# Reading an antibody interface on an Hpt domain

A methionine at the end of a helix lends its long, greasy side chain to this site on an Hpt domain-containing protein from uncultured Tateyamaria sp. The binder is an antibody Fv. Every structure and outcome here is computed, with nothing measured in a lab.

Target: MTQDLIDTATYTELCDAMGADFVAELVNTFLEDAPNMIAALKLGASNGDVDAYRRAAHSIKSNAEVFGAAPLAKQAREMELTGLPVANPPIPTLEAIYADTVRCLRALRDA

Starting design: VH: EVQLVQSGAEVKKPGESLKISCKGSGYSFGSDFFGWVRQMPGKGLEWMGIIYLGFGLTRYSPSFQGQVTISADKSISTAYLQWSSLKASDTAMYYCARRSVKEPEEHFWGQGTLVTVSS VL: DIQMTQSPSSLSASVGDRVTITCRASQSISKYLNWYQQKPGKAPKLLIYAADKLASGVPSRFSGSGSGTDFTLTISSLQPEDFATYYCQQSKSAPYTFGQGTKVEVK

Folding the sequences together gives this model.
């Protein structure tokens, strides 16, 4: 479950490179700011703003990759590459993966 | 191929402002870490600070807190180091360094920017 | 802040020598220690990260060891291109302080 949401080798290499204290701060900041990134994604979709939608998807993908959050990064990458669809942008899917990712990141930060 | 190219040498007077740059190429700039290191003439390395470009999260050495500003513009893959009022003691070589999250065994350094501040 | 103290500040060595440089942290930094090489007029180059992991493209004659407060960089057989200044840097917590450097000189 946790192993499927986070590539722990990637997370460990981040800690090796930056120190565990800074990585914990990065996790905290990501968890505080990710709702704003998702809100930007939703706003782009509701306004029909293809560029804003892609920029928000790119931001989510890029930050998720840092922590090894592979399913979240994959979903965001697909949204970035596909662009804003005519109907039913897969934002609920992204949000479900994000919720699971939060639990896993908290567990890794606190271990 | 990843490269970091810093802006050219600067000769300034005390009290002047300055913004030096470090441009990355061959890589997406948006989710990486960018650090600045000072080396005064004939001296060792001093860590100044770091920025995570994903959130703009910065950390400064206490010695540099309030003395410089670290920033970035990820749309042009560029990080900045900025002084609002230079002092003669700011005379040094300034290096930028990029830390890759995906490949932590790789560090990339810019060539350095020599800043000379004299009256 | 975590203080980093290197020993010695300089040393003279010949090609083929085994060279050992030590670095001591003022408090435990676990394994979060980097080693850099710097040649005159050049930017630093990463040699070792996480105390004992070799950076990309670094020859195997370089090795790192230690944990906690005491760390060692070893060059098993010094080569002509290894005459340089070496710095340790702790990466446990900001500010990521450097040691004062160790100059390795010919002869």
């Amino acid at each position: 479950m946790t192993q499927d949401l986070i590539d722990t080798a990637t997370y460990t290499e981040l800690c090796d490179a930056m120190g565990a204290d800074f990585v914990a701060e990065l996790v905290n900041t990501f968890l505080e700011d990710a709702p704003n990134m998702i809100a930007a994604l939703k706003l782009g979709a509701s306004n029909g703003d293809v560029d804003a939608y892609r920029r928000a998807a790119h931001s989510i993908k890029s930050n998720a990759e840092v922590f090894g959050a592979a399913p979240l990064a994959k979903q965001a990458r697909e949204m970035e590459l596909t662009g804003l669809p005519v109907a039913n942008p897969p934002i609920p899917t992204l949000e479900a993966i994000y919720a699971d990712t939060v639990r896993c990141l908290r567990a890794l930060r606190d271990a | 191929e990843v490269q970091l190219v810093q802006s050219g040498a600067e000769v300034k007077k005390p009290g002047e402002s300055l913004k030096i740059s470090c441009k990355g190429s061959g890589y997406s700039f948006g989710s990486d870490f960018f650090g600045w290191v000072r080396q005064m003439p004939g001296k060792g390395l001093e860590w100044m600070g770091i920025i995570y470009l994903g959130f703009g999260l910065t950390r400064y050495s206490p010695s540099f807190q309030g003395q410089v500003t670290i920033s970035a513009d990820k749309s042009i893959s560029t990080a900045y180091l900025q002084w609002s009022s230079l002092k003669a003691s700011d005379t040094a070589m300034y290096y930028c360094a990029r830390r890759s999250v995906k490949e932590p065994e790789e560090h990339f350094w810019g060539q350095g920017t020599l800043v000379t501040v004299s009256s | 802040d975590i203080q980093m103290t290197q020993s010695p500040s300089s040393l003279s060595a010949s090609v083929g020598d085994r060279v050992t440089i030590t670095c001591r942290a003022s408090q435990s930094i676990s394994k979060y220690l980097n080693w850099y090489q710097q040649k005159p007029g050049k930017a630093p180059k990463l040699l070792i990260y996480a105390a004992d992991k070799l950076a990309s493209g670094v020859p195997s004659r370089f090795s790192g060891s230690g944990s906690g407060t005491d760390f060692t960089l070893t060059i098993s057989s010094l080569q002509p291109e290894d005459f340089a200044t070496y710095y340790c840097q702790q990466s446990k917590s900001a500010p990521y302080t450097f040691g004062q450097g160790t100059k390795v000189e010919v002869k």

Binder residues are marked HC (heavy chain) or LC (light chain), and unmarked residues are the target's. Numbering is sequential along each chain.

## The hydrophobic patch and its rim

Problem: Categorise HC F33D + HC F55Q + LC Y96W: is it predicted to be affinity-enhancing, affinity-reducing or affinity-neutral?

Solution: Strongly affinity-reducing, by prediction. In the starting design, HC F33 nestles among L14, M18, F22, L26 and V66, HC F55 covers T29, F30 and N63, and LC Y96 hydrogen-bonds to the M18 backbone. The variant cannot be placed reliably. Polar groups probably suit this oily surface poorly, though no single replacement can be blamed.

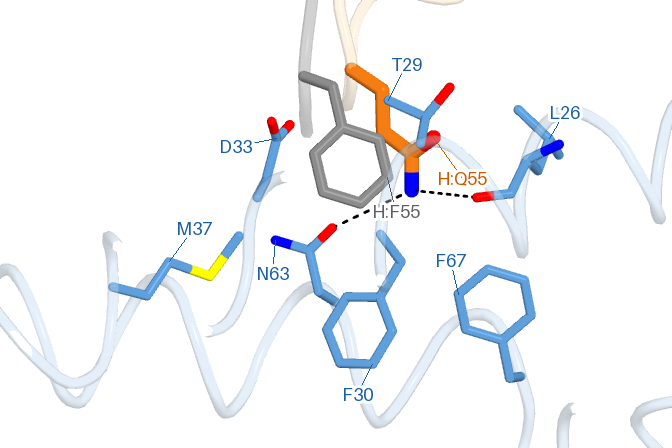
HC F55Q near T29, F30 and N63, with the old side chain gray, the new one orange and target residues blue. Dashes in these pictures mark polar contacts in a single prediction; the discussion ignores those that don't recur across predictions.

Problem: Would you expect LC S93L to bind less or more avidly than the running best?

Solution: About equally avidly in the model, so it is not kept. The serine rests against D21, which leucine only grazes. LC Y49 gains a hydrogen bond to E13, but those to the M18 and G19 backbones disappear, and HC E105 nears the like-charged E13.

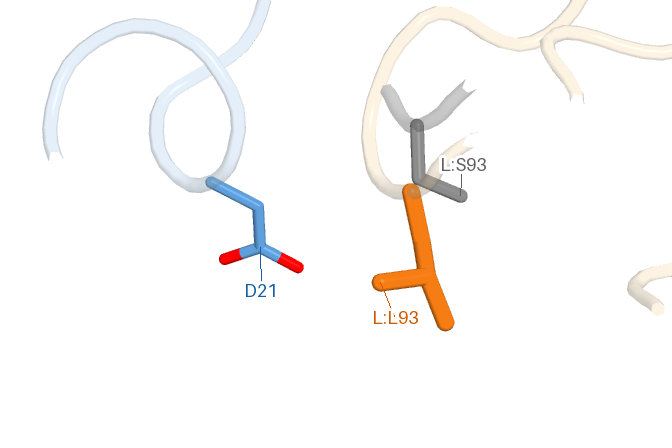
LC S93L beside target D21.

Problem: Compare HC G54R + HC F55N + LC Y49A with the running best: which is predicted to bind more tightly?

Solution: The running best, by a wide predicted margin. There, HC G54 just brushes N63 and LC Y49 has no lasting contact. The variant has no trustworthy pose, so crowding by arginine and loss of the HC F55 packing are only plausible causes.

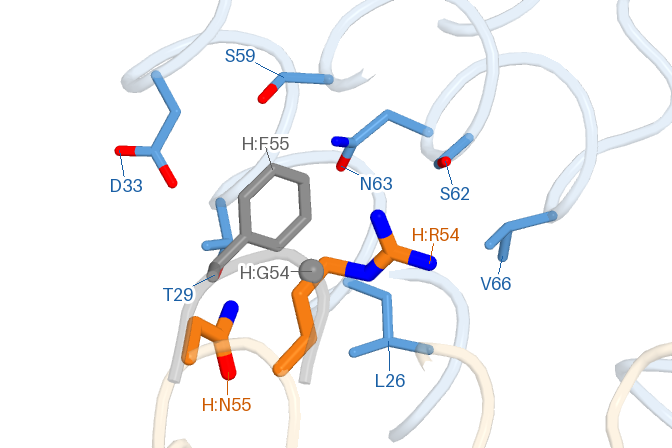
HC G54R + HC F55N near target T29, D33, S62 and N63.

Problem: Does HC Y52L + HC R99Y + LC S91D hurt predicted binding?

Solution: Yes, predicted binding suffers badly. Beforehand, HC Y52 lies against L26 and V66 and hydrogen-bonds to N63, HC R99 touches M18, and LC S91 bonds to G19 backbone to backbone. With no dependable structure for the variant, the three effects cannot be separated.

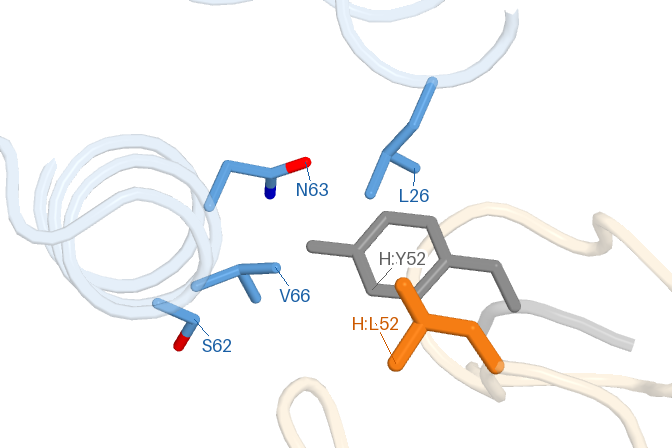
HC Y52L among target L26, S62, N63 and V66.

## CDR-H2 and its neighbours

Problem: Does HC L57I count as enhancing, reducing or neutral for predicted affinity?

Solution: Neutral in the model, and leucine stays. Leucine reaches F22, E25 and L26, while isoleucine keeps only L26. This suggests that the other contacts add little from this position.

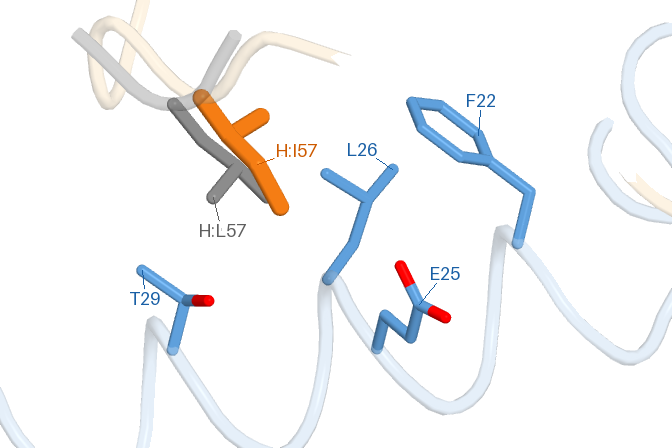
HC L57I beside target F22, E25 and L26.

Problem: Is HC Y52W + HC L57F + LC S93W expected to bind less or more avidly than the running best?

Solution: Less avidly, by prediction. HC W52 still meets L26 and V66 but lacks the hydrogen bond to N63, HC F57 loses L26, and LC W93 stays on D21. The LC Y96 bond to M18 also goes. The larger rings may disturb the fit.

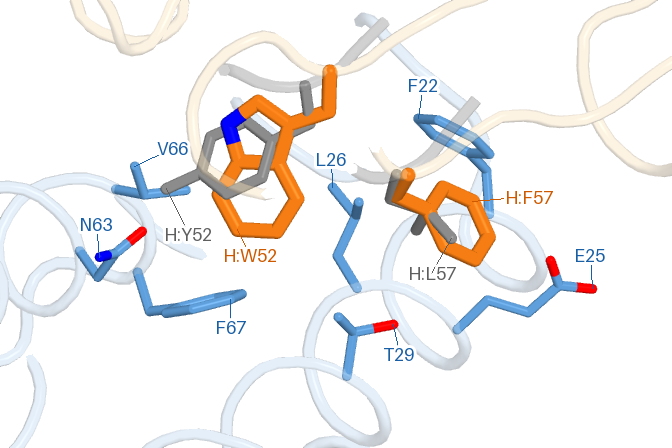
HC Y52W + HC L57F near target F22, L26, N63 and V66.

Problem: Which is modelled to bind more tightly, HC I50E + HC F55Q + HC K102R or the running best?

Solution: The model favors the running best by far. There, HC I50 touches M18 and HC K102 forms a salt bridge with E65. The variant finds no convincing placement. Arginine keeps the charge, so an acid beside M18 and an amide facing F30 are the likelier culprits.

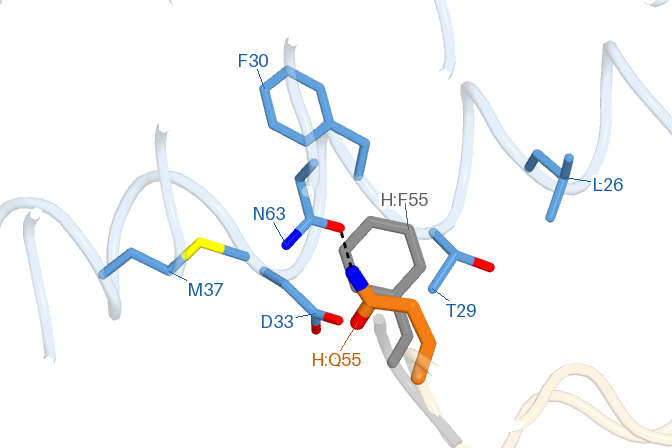
HC F55Q facing target T29, F30, D33 and N63.

Problem: Does HC F55R + HC R59K + LC Y49N weaken computed binding?

Solution: Yes, computed binding is weaker, and the pose is uncertain. HC R59 originally leans on F22 and pairs with E25, an arrangement lysine may not reproduce. HC R55 also brings charge to a partly nonpolar patch.

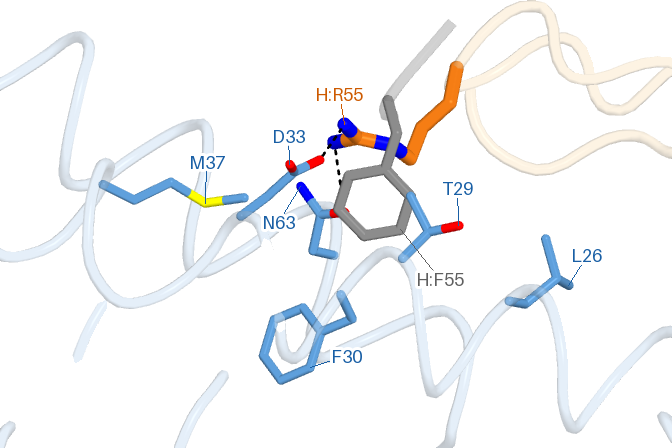
HC F55R near target F30, D33 and N63.

Problem: How would you categorise the effect of HC F33Y + HC G54W + LC Y32R on predicted affinity?

Solution: Predicted affinity falls sharply, so the starting design remains the running best. The replacements add a hydroxyl at the hydrophobic centre, add bulk beside N63, and remove a ring from D16 and G19. Any of these could matter, as no reliable pose emerges.

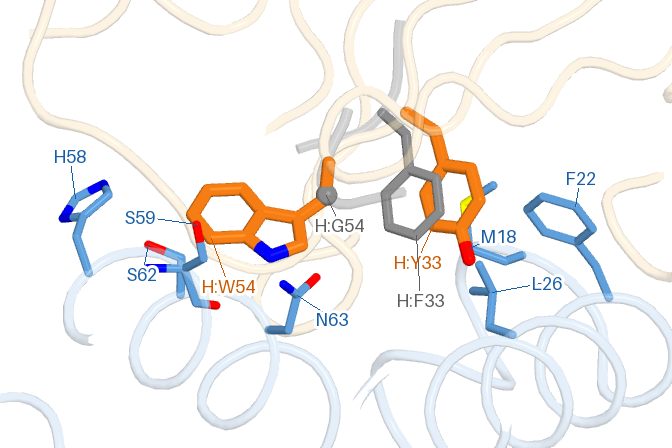
HC F33Y + HC G54W, laid onto the earlier design's pose, near target M18, F22, S62 and N63.

## CDR-H3 and the methionine

Problem: Can you tell whether HC R99F is predicted to bind less or more avidly than the running best?

Solution: More avidly in the model, and it becomes the running best. Both side chains touch M18, but a neutral ring plausibly suits methionine better than a charged group does. The similar tyrosine appeared earlier only alongside other replacements, so its own effect is unknown.

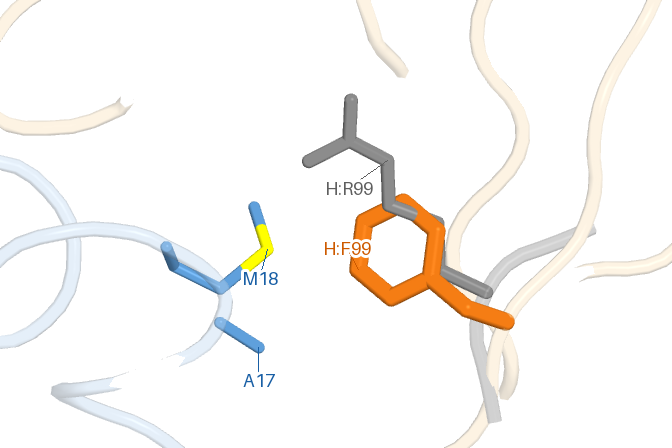
HC R99F beside target A17 and M18.

Problem: Compare HC F99M with the running best: which has the tighter predicted binding?

Solution: The running best is predicted to be tighter, so HC F99 stays. The methionine touches A17 and M18, yet HC F33 loses V66 and HC F55 loses D33. A rigid ring may seat the whole interface better than a flexible chain.

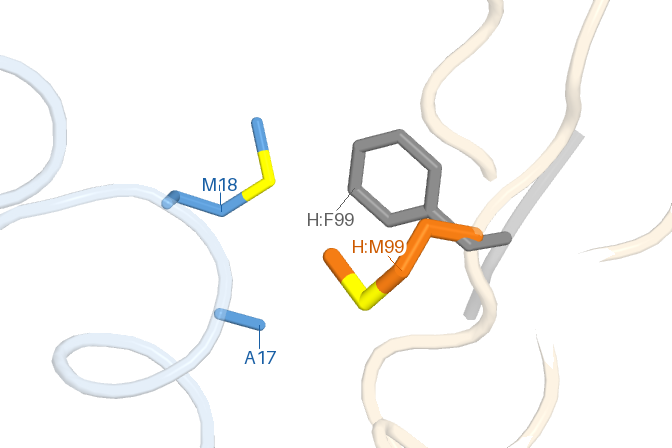
HC F99M beside target A17 and M18.

## The light-chain loops and the heavy-chain flank

Problem: Does HC F55L + LC K31D + LC A94P hurt modelled binding?

Solution: No, modelled binding improves, and all three are carried forward. HC L55 keeps T29, F30 and N63, LC P94 makes a new contact with F22, and the HC G54 backbone gains a hydrogen bond to N63. LC D31, however, trades a salt bridge with D16 for a like-charge pairing. The gains may outweigh that cost, but no replacement is tested alone.

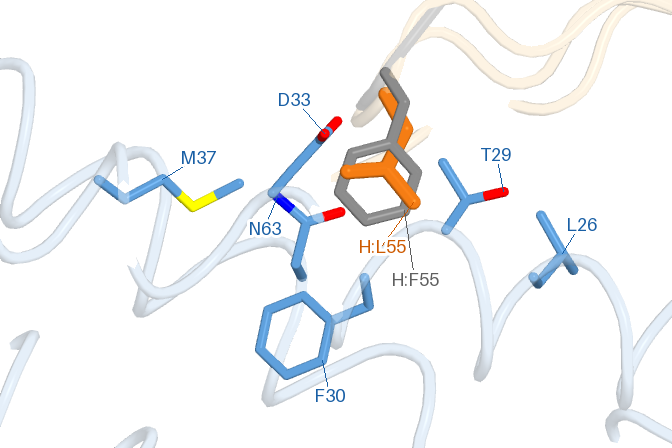
HC F55L near target T29, F30 and N63.

Problem: Categorise LC Y32G: is it expected to enhance affinity, reduce it or leave it unchanged?

Solution: It enhances predicted affinity and joins the running best. The tyrosine lies against C15, D16 and G19, whereas glycine makes no stable contact. Meanwhile HC F99 gains A17, so removing the ring may let CDR-H3 settle closer.

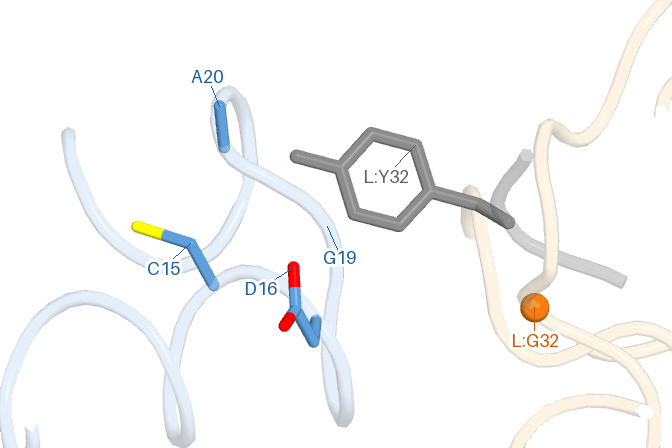
LC Y32G near target C15, D16, G19 and A20.

Problem: Would you expect HC Y52L alone to bind less or more avidly than the running best?

Solution: Far less avidly, by prediction, so tyrosine stays. Leucine keeps L26 but loses V66 and the hydrogen bond to N63. The HC S31 bond to S62, the HC G54 bond to N63 and the HC F33 contact with V66 also vanish. The tyrosine appears to hold this whole flank in place.

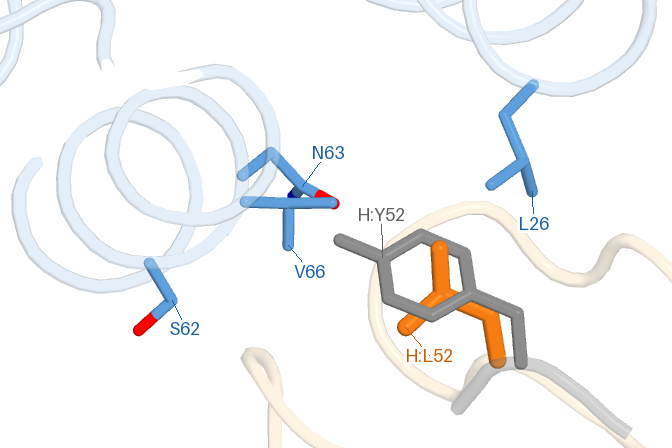
HC Y52L facing target L26, S62, N63 and V66.

Problem: Which is computed to bind more tightly, HC G30D or the running best?

Solution: Neither; they look equivalent in the model, and glycine stays. Where glycine has no persistent contact, aspartate touches and hydrogen-bonds to H58, and HC K102 pairs with E65. The contacts do not explain why these additions bring no benefit.

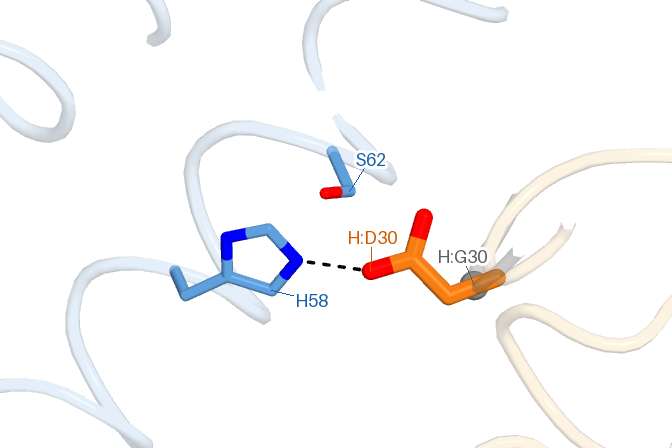
HC G30D beside target H58 and S62.

## The whole interface

The overall best carries HC F55L + HC R99F + LC K31D + LC Y32G + LC A94P. It has a confidently modelled interface and is predicted to bind far better than the start.

Final design: VH: EVQLVQSGAEVKKPGESLKISCKGSGYSFGSDFFGWVRQMPGKGLEWMGIIYLGLGLTRYSPSFQGQVTISADKSISTAYLQWSSLKASDTAMYYCARFSVKEPEEHFWGQGTLVTVSS VL: DIQMTQSPSSLSASVGDRVTITCRASQSISDGLNWYQQKPGKAPKLLIYAADKLASGVPSRFSGSGSGTDFTLTISSLQPEDFATYYCQQSKSPPYTFGQGTKVEVK

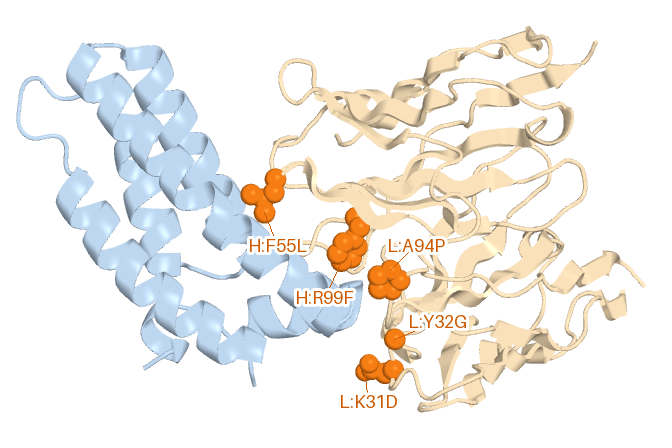
The final complex, with the target pale blue, the binder pale orange and side chains that differ from the start as orange spheres.

The predictions favor nonpolar cover for the target's hydrophobic face: phenylalanine at HC 99 against A17 and M18, with HC F33 among L14, M18, L26 and V66. In the best design, HC I50 and LC P94 meet F22, and leucine at HC 55 covers T29 and F30.

They also favor tyrosine at HC 52, which combines packing with a hydrogen bond to N63. The best design retains the LC Y96 bond to the M18 backbone and the HC R59 salt bridge to E25. At LC 32, glycine does better than tyrosine despite touching less.

The predictions argue against leucine at HC 52 and against trading the HC 99 ring for methionine. Polar or charged side chains at HC 33, 50 and 55, and bulky ones at HC 54, also look unwise, though that evidence comes only from combined replacements.